# Minibinder design against a DUF4259 domain-containing protein

The target is a DUF4259 domain-containing protein from Actinomycetes.

Target sequence: MTRRTPDSRPPSSATSAEGAWSAKMDRLRRRARPQNRLRICDDDDLRQRYEDAEQQARRARFVAEANPGDEPAARQSADADTARDEIRQLLDAASEFLTFRALPRPVLEELISQHPPTEQQAEDGSIFNPDTFPAALVAAASVDGMSREEAEELLDGWSTPDANALWDAAWKVQQESRVELGKG

Starting binder sequence: PLRERRMNVNGFRVRAFEFEDEDDPDYLIYFVIIEDERGREYRYIYRFPRYIGLFFLMFNVRRAVRRIERQ

Backbone model:
Amino acid sequence: MTRRTPDSRPPSSATSAEGAWSAKMDRLRRRARPQNRLRICDDDDLRQRYEDAEQQARRARFVAEANPGDEPAARQSADADTARDEIRQLLDAASEFLTFRALPRPVLEELISQHPPTEQQAEDGSIFNPDTFPAALVAAASVDGMSREEAEELLDGWSTPDANALWDAAWKVQQESRVELGKG
Amino acid sequence: PLRERRMNVNGFRVRAFEFEDEDDPDYLIYFVIIEDERGREYRYIYRFPRYIGLFFLMFNVRRAVRRIERQ
């Protein structure tokens, strides 16, 4: 004598709809945080050569796009791209890079809360401590593992535009958006 | 100038004059005068992104004061 047990599986269509949403939600949870990269290069001639090649590539591309089917224009654009890419490789070899990433919102908010402005700084209009927060953020956002003490050293010692660029790179990546409202 | 700001930073009197960058409206230009207790003036020109120009101004002014203090 054999006994049958009732089938207790949920309906497959309900399971499929729940699984599809669950998979989408997992992808939303695992979104990559924005990164940016700061290039440091002291070779002014190589930087100028790359800028010139980039401009030439843009001009040649504009001409090729304005004249579809013009094979000489297309070839000139491809050649300009190749020349720019070759110079970019030289520029990269002569450069150092610092990479920064966006922090999760709770981590950024906690970091800000640890660096409140002093009474005088707040009276002057600061919303966080301008003496301590920039280095803390540069270190926290650093993909390269820069310490807070190292960040302080660079922010103090670099030229005004370079120190500003360092702090701006770490801060600006916190403001990046990767969402758009659809129009249609 | 669009605006003048006066601040006291570590005993230094600071005046900052804000202008629009004529080349890029997303940037602001600041002309800054820092005066020490003896009346010596130190002058700076900065260019910062508009969206957070005040914080960059504060960061750079305080950095400048620290450098003056070390002299």

All structures and effects on binding described here are computed, and none has been tested experimentally.

## Trial 1: F55Q

With F55Q in the binder's helix, the design ranks better than the start and becomes the running best. Phe55 lies against the target's Phe128, Pro130, Pro134 and Trp167. Gln55 instead hydrogen-bonds to the target backbone at Gly125 and Ile127 and rests along Ser126 to Phe128, so its amide plausibly suits this loop's available backbone groups. Nearby, binder Phe59 gains contact with target Trp167, while binder Phe56 loses target Asn164.

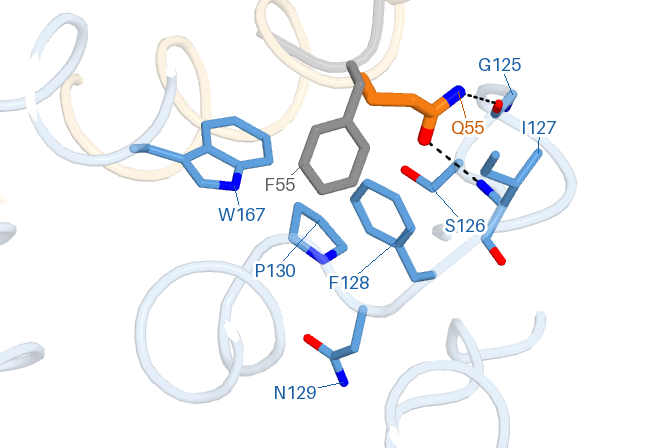
F55Q beside target Gly125, Ile127, Phe128 and Trp167, with the old side chain gray, the new one orange and target residues blue. Only one of the repeated predictions is pictured each time, with dashes for its possible hydrogen bonds; the description keeps to bonds found in a majority of the models.

## Trial 2: F56M

Predicted affinity increases greatly with F56M, at the next helix position, and the mutation is carried forward. Met56 keeps the ring's contacts with target Trp167 and Asp168 and also reaches Asn164, while binder Tyr51 gains contact with target Lys172. A slender, flexible side chain may fit this target helix more closely than a rigid ring.

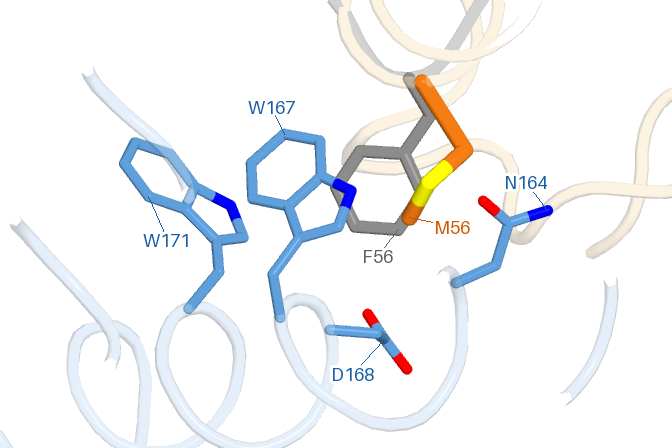
F56M with target Asn164, Trp167, Asp168 and Trp171.

## Trial 3: R62K

R62K, farther along the helix, makes a far poorer predicted binder and is dropped. Arg62 forms a salt bridge with target Asp131 and leans against Pro130. Lys62 keeps the salt bridge but no longer touches the proline. Positive charge alone therefore seems insufficient, and arginine's broad, flat end may cover this loop in a way lysine cannot.

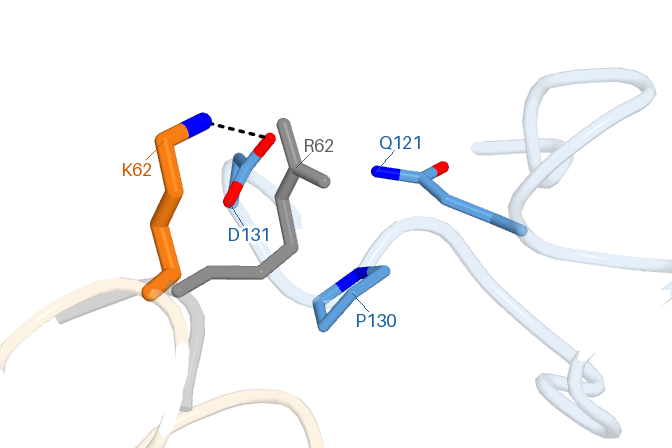
R62K with target Gln121, Pro130 and Asp131.

## Trial 4: Y51Q/R62K

Y51Q/R62K ranks far worse than the running best, and neither mutation is kept. Tyr51, in the binder loop before the helix, hydrogen-bonds to target Asp168 and contacts Trp171 and Lys172. The variant cannot be placed reliably on the target, so its contacts are unknown. Since R62K is already very costly alone, this trial says little about glutamine at position 51.

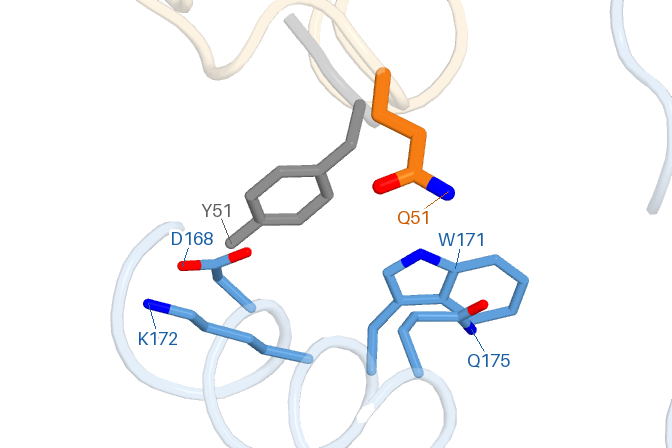
Y51Q, with the variant laid onto the earlier design's pose, near target Asp168, Trp171 and Lys172.

## Trial 5: R63W

Predicted affinity decreases sharply with R63W, so the helix keeps its arginine. Arg63 hydrogen-bonds to the target backbone at Leu155, Asp156 and Trp158, and also to Thr160. Trp63 merely rests against Asp156. Arginine can donate hydrogen bonds in several directions, which likely suits the carbonyls exposed where a target helix ends. The bulky indole cannot reproduce that arrangement.

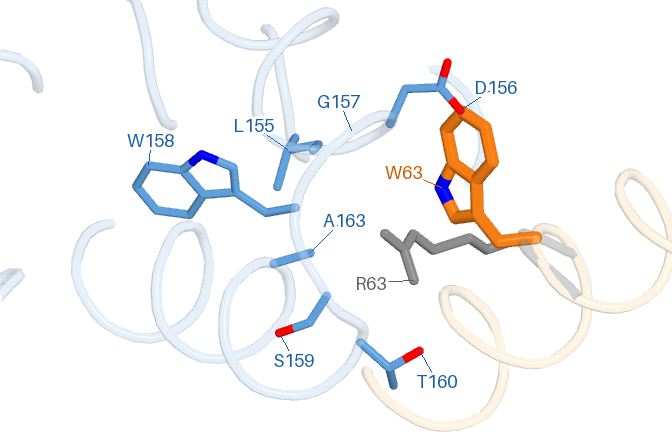
R63W with target Leu155, Asp156, Trp158 and Thr160.

## Trial 6: I52V

The loop mutation I52V ranks worse and is set aside. Both Ile52 and Val52 touch target Trp167 and Trp171, so the contact partners do not explain the difference. Valine is one carbon smaller and may fill the space against these rings less completely.

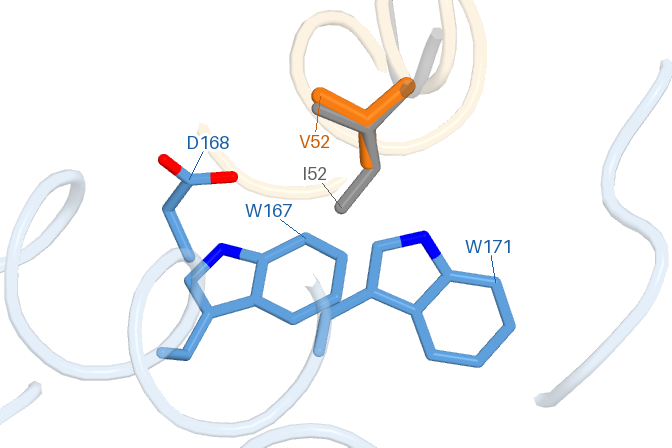
I52V with target Trp167, Asp168 and Trp171.

## Trial 7: I52Y

I52Y gives a much poorer predicted binder, and Ile52 stays. Tyr52 hydrogen-bonds to target Asp168 and still touches Trp171, but gives up Trp167. Its binder neighbor Tyr51 loses its own hydrogen bond to target Asp168, along with its contacts to Trp171 and Lys172. The larger ring appears to displace that neighbor, so the new hydrogen bond comes at the expense of existing interactions.

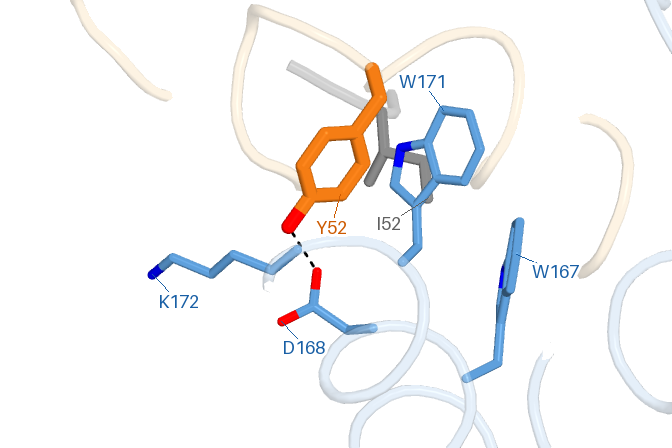
I52Y with target Trp167, Asp168, Trp171 and Lys172.

## Trial 8: M58L

M58L, in the helix, leaves predicted affinity about the same and is not adopted. Met58 touches target Asp124 and Pro130, whereas Leu58 keeps Asp124 and exchanges the proline for Gly125 and Ser126. Either nonpolar side chain seems to find a comparable resting place along this loop.

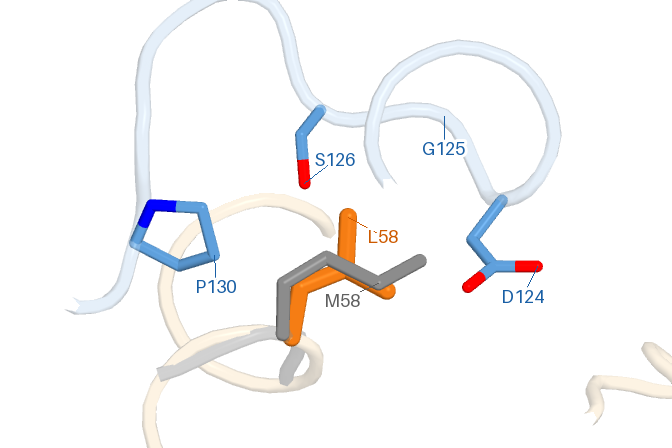
M58L with target Asp124, Gly125, Ser126 and Pro130.

## Trial 9: G53H/R62H

The G53H/R62H variant ranks better, and both helix mutations join F55Q and F56M in the running best. His62 replaces arginine's salt bridge to target Asp131 with a hydrogen bond, keeps contact with Pro130 and adds Gln121. On the binder's first strand, Asn8 gains a backbone hydrogen bond to target Asp124. Position 53 makes no consistent target contact as glycine or histidine, although replacing glycine could steady the helix.

Together with R62K, this suggests that a flat side chain against target Pro130 matters more than a salt bridge. Neither histidine is tested alone, however, so the gain belongs to the pair.

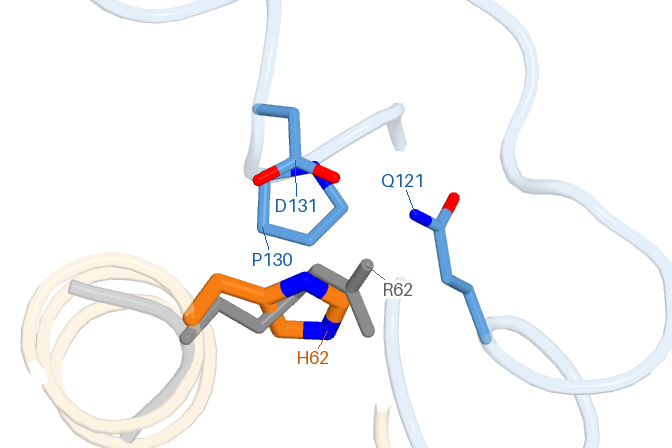
R62H with target Gln121, Pro130 and Asp131.

## Trial 10: F59L

Predicted affinity decreases with F59L, which is not kept. From the binder helix, Phe59 reaches a nonpolar patch formed by target Pro134, Leu155, Ala163 and Trp167. Leu59 retains only Pro134 and Trp167. Binder Ile52 also loses target Trp167, and binder Arg63 loses its hydrogen bonds to the target backbone at Asp156 and Trp158. The ring probably both fills the patch and helps seat nearby side chains.

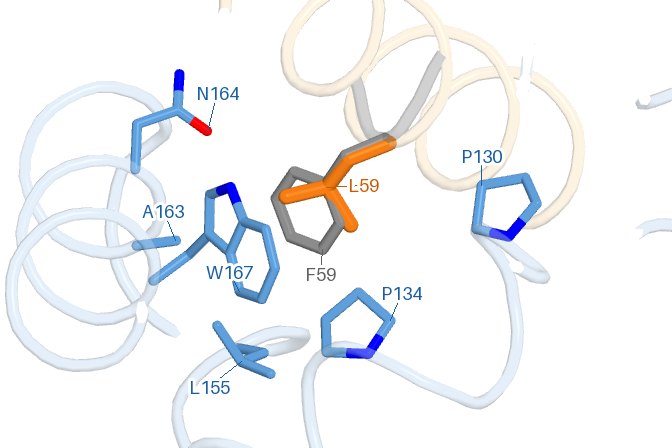
F59L with target Pro134, Leu155, Ala163 and Trp167.

## Trial 11: Q55L/N60T

Q55L/N60T ranks about level with the running best, which stays unchanged. Leu55 lacks glutamine's hydrogen bonds to the target loop but lies against target Ile127, Phe128 and Trp171. Thr60 preserves the hydrogen bond that Asn60 makes from the helix to target Asn164. Among other shifts, binder Arg63 gains a salt bridge to target Glu152, while binder His62 loses its hydrogen bond to target Asp131.

These changes may offset one another. The mutations cannot be judged separately, but the hydrogen bonds from position 55 appear replaceable in this combination.

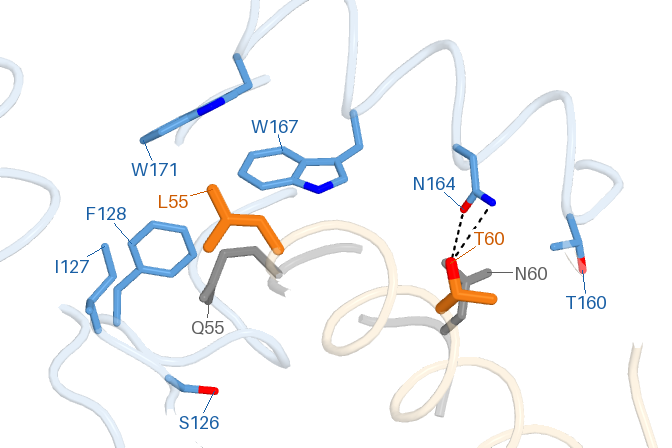
Q55L/N60T with target Ile127, Phe128, Asn164 and Trp171.

## Trial 12: R63P

R63P ranks far worse and is discarded. Pro63 makes no lasting target contact, so arginine's whole hydrogen-bond network disappears. Binder Arg67 also loses its bond to the backbone of target Asp156, and binder Asn8 and Met58 lose their links to target Asp124 and Gly125, respectively. Proline lacks a backbone amide hydrogen and may distort the helix, which would explain these wider losses.

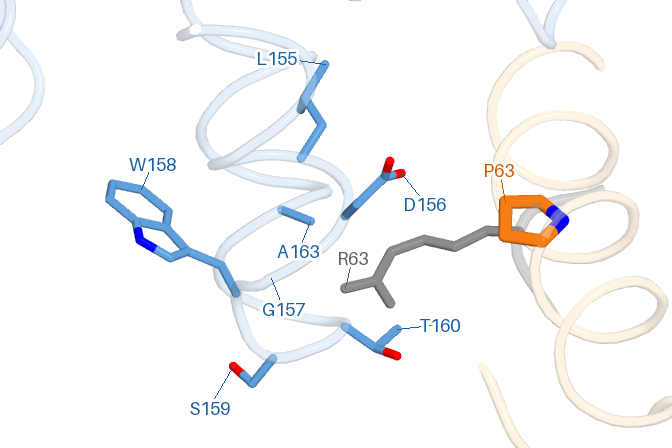
R63P with target Leu155, Asp156, Trp158 and Thr160.

## Trial 13: Y46L/F48M

Predicted affinity is essentially unchanged by Y46L/F48M, on the binder's fourth strand, and the pair is not carried forward. Tyr46 rests against target Thr160, which Leu46 only grazes. Phe48 has a marginal contact with target Asn164, and Met48 has no persistent partner. Losing both rings at so little cost suggests that these positions are peripheral to the interface.

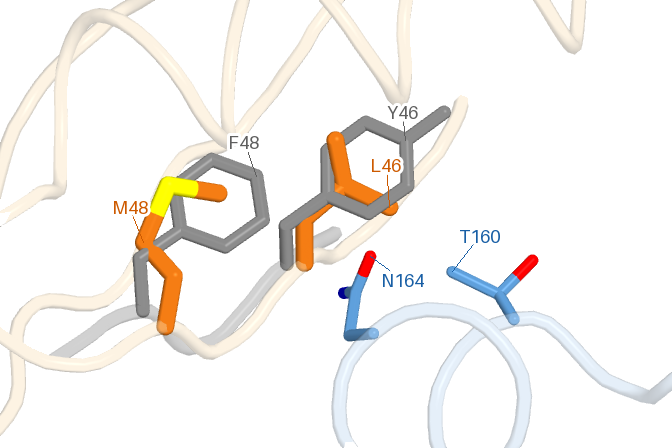
Y46L/F48M with target Thr160 and Asn164.

## Trial 14: F48G

With F48G the design ranks about the same, and the running best retains Phe48. Glycine removes the faint contact with target Asn164, while binder Met56 loses target Asp168 and binder Met58 loses target Ser126. The ring seems to add little to predicted binding, although glycine in a strand can carry a separate cost in folding stability.

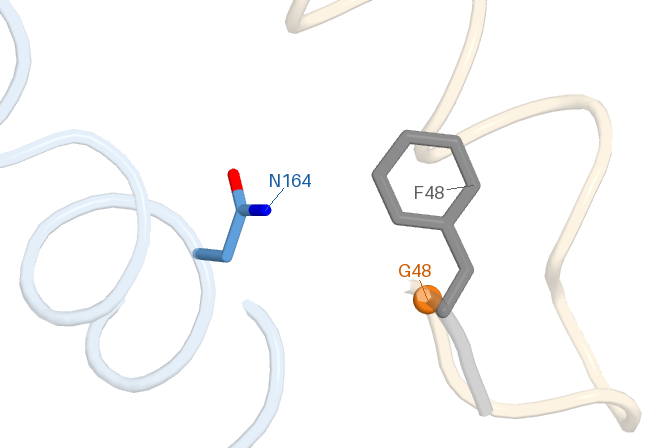
F48G with target Asn164.

## Trial 15: I52L

I52L yields a comparable predicted binder and is not adopted. Leu52 contacts target Trp167 and Trp171, just as Ile52 does. Given the poorer rankings of the smaller valine and larger tyrosine, this loop position seems more sensitive to size than to where the side chain branches.

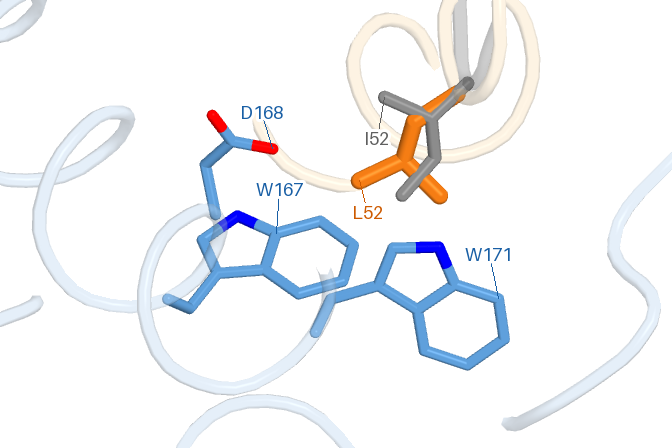
I52L with target Trp167, Asp168 and Trp171.

## Trial 16: Y51E/F59L

Y51E/F59L causes a large decrease in predicted affinity, and the running best stands. The model gives no dependable placement from which to read new contacts. F59L alone is less damaging, which suggests that Y51E adds to the loss. Glutamate would remove the ring that meets target Trp171 and Lys172 and put a negative charge near target Asp168.

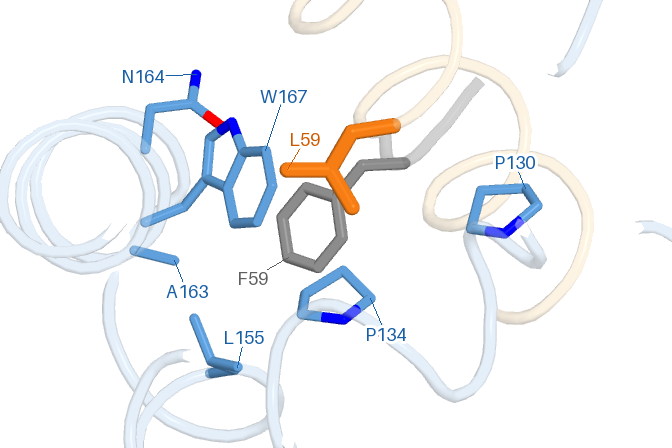
F59L with target Pro134, Leu155, Ala163 and Trp167.

## The final design and what the target wants

The best design overall is F55Q/F56M/G53H/R62H, from trial 9. It ranks far better than the start, and its interface is modeled with confidence.

Final binder sequence: PLRERRMNVNGFRVRAFEFEDEDDPDYLIYFVIIEDERGREYRYIYRFPRYIHLQMLMFNVHRAVRRIERQ

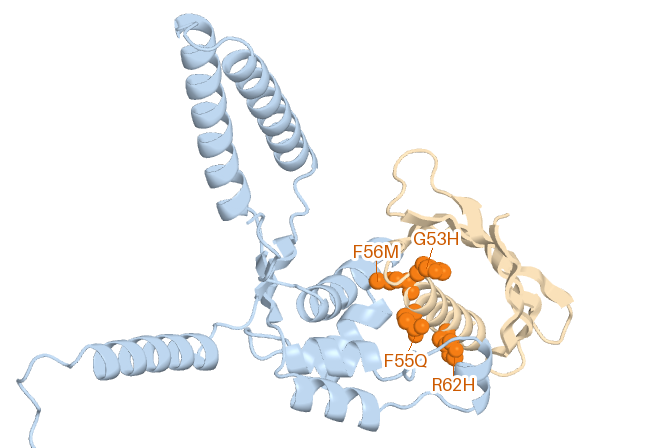
The whole final complex, with the target pale blue, the binder pale orange and side chains that differ from the start as orange spheres.

The predictions favor an interface carried by the binder's helix and the loop before it. At its nonpolar center, they prefer Phe59 against target Pro134, Leu155, Ala163 and Trp167, flexible Met56 along target Asn164, Trp167 and Asp168, and isoleucine or leucine at 52 against target Trp167 and Trp171.

Around that center, they favor Arg63 for hydrogen bonds to the target backbone near Asp156. Position 55 does better with glutamine than phenylalanine, though leucine paired with Thr60 is comparable. Position 62 appears to need a flat, polar side chain that meets both target Pro130 and Asp131, with histidine ranking best alongside binder His53. Binder Tyr51 is worth keeping, although it is only mutated in pairs. Binder Arg66 and Arg70 form modeled salt bridges to target Asp131 and Asp156, respectively, but their importance is untested.

Binder positions 46, 48 and 58 tolerate the substitutions tried. The predictions argue against tryptophan or proline at 63, lysine at 62, valine or tyrosine at 52, leucine at 59 and, less directly, glutamate at 51.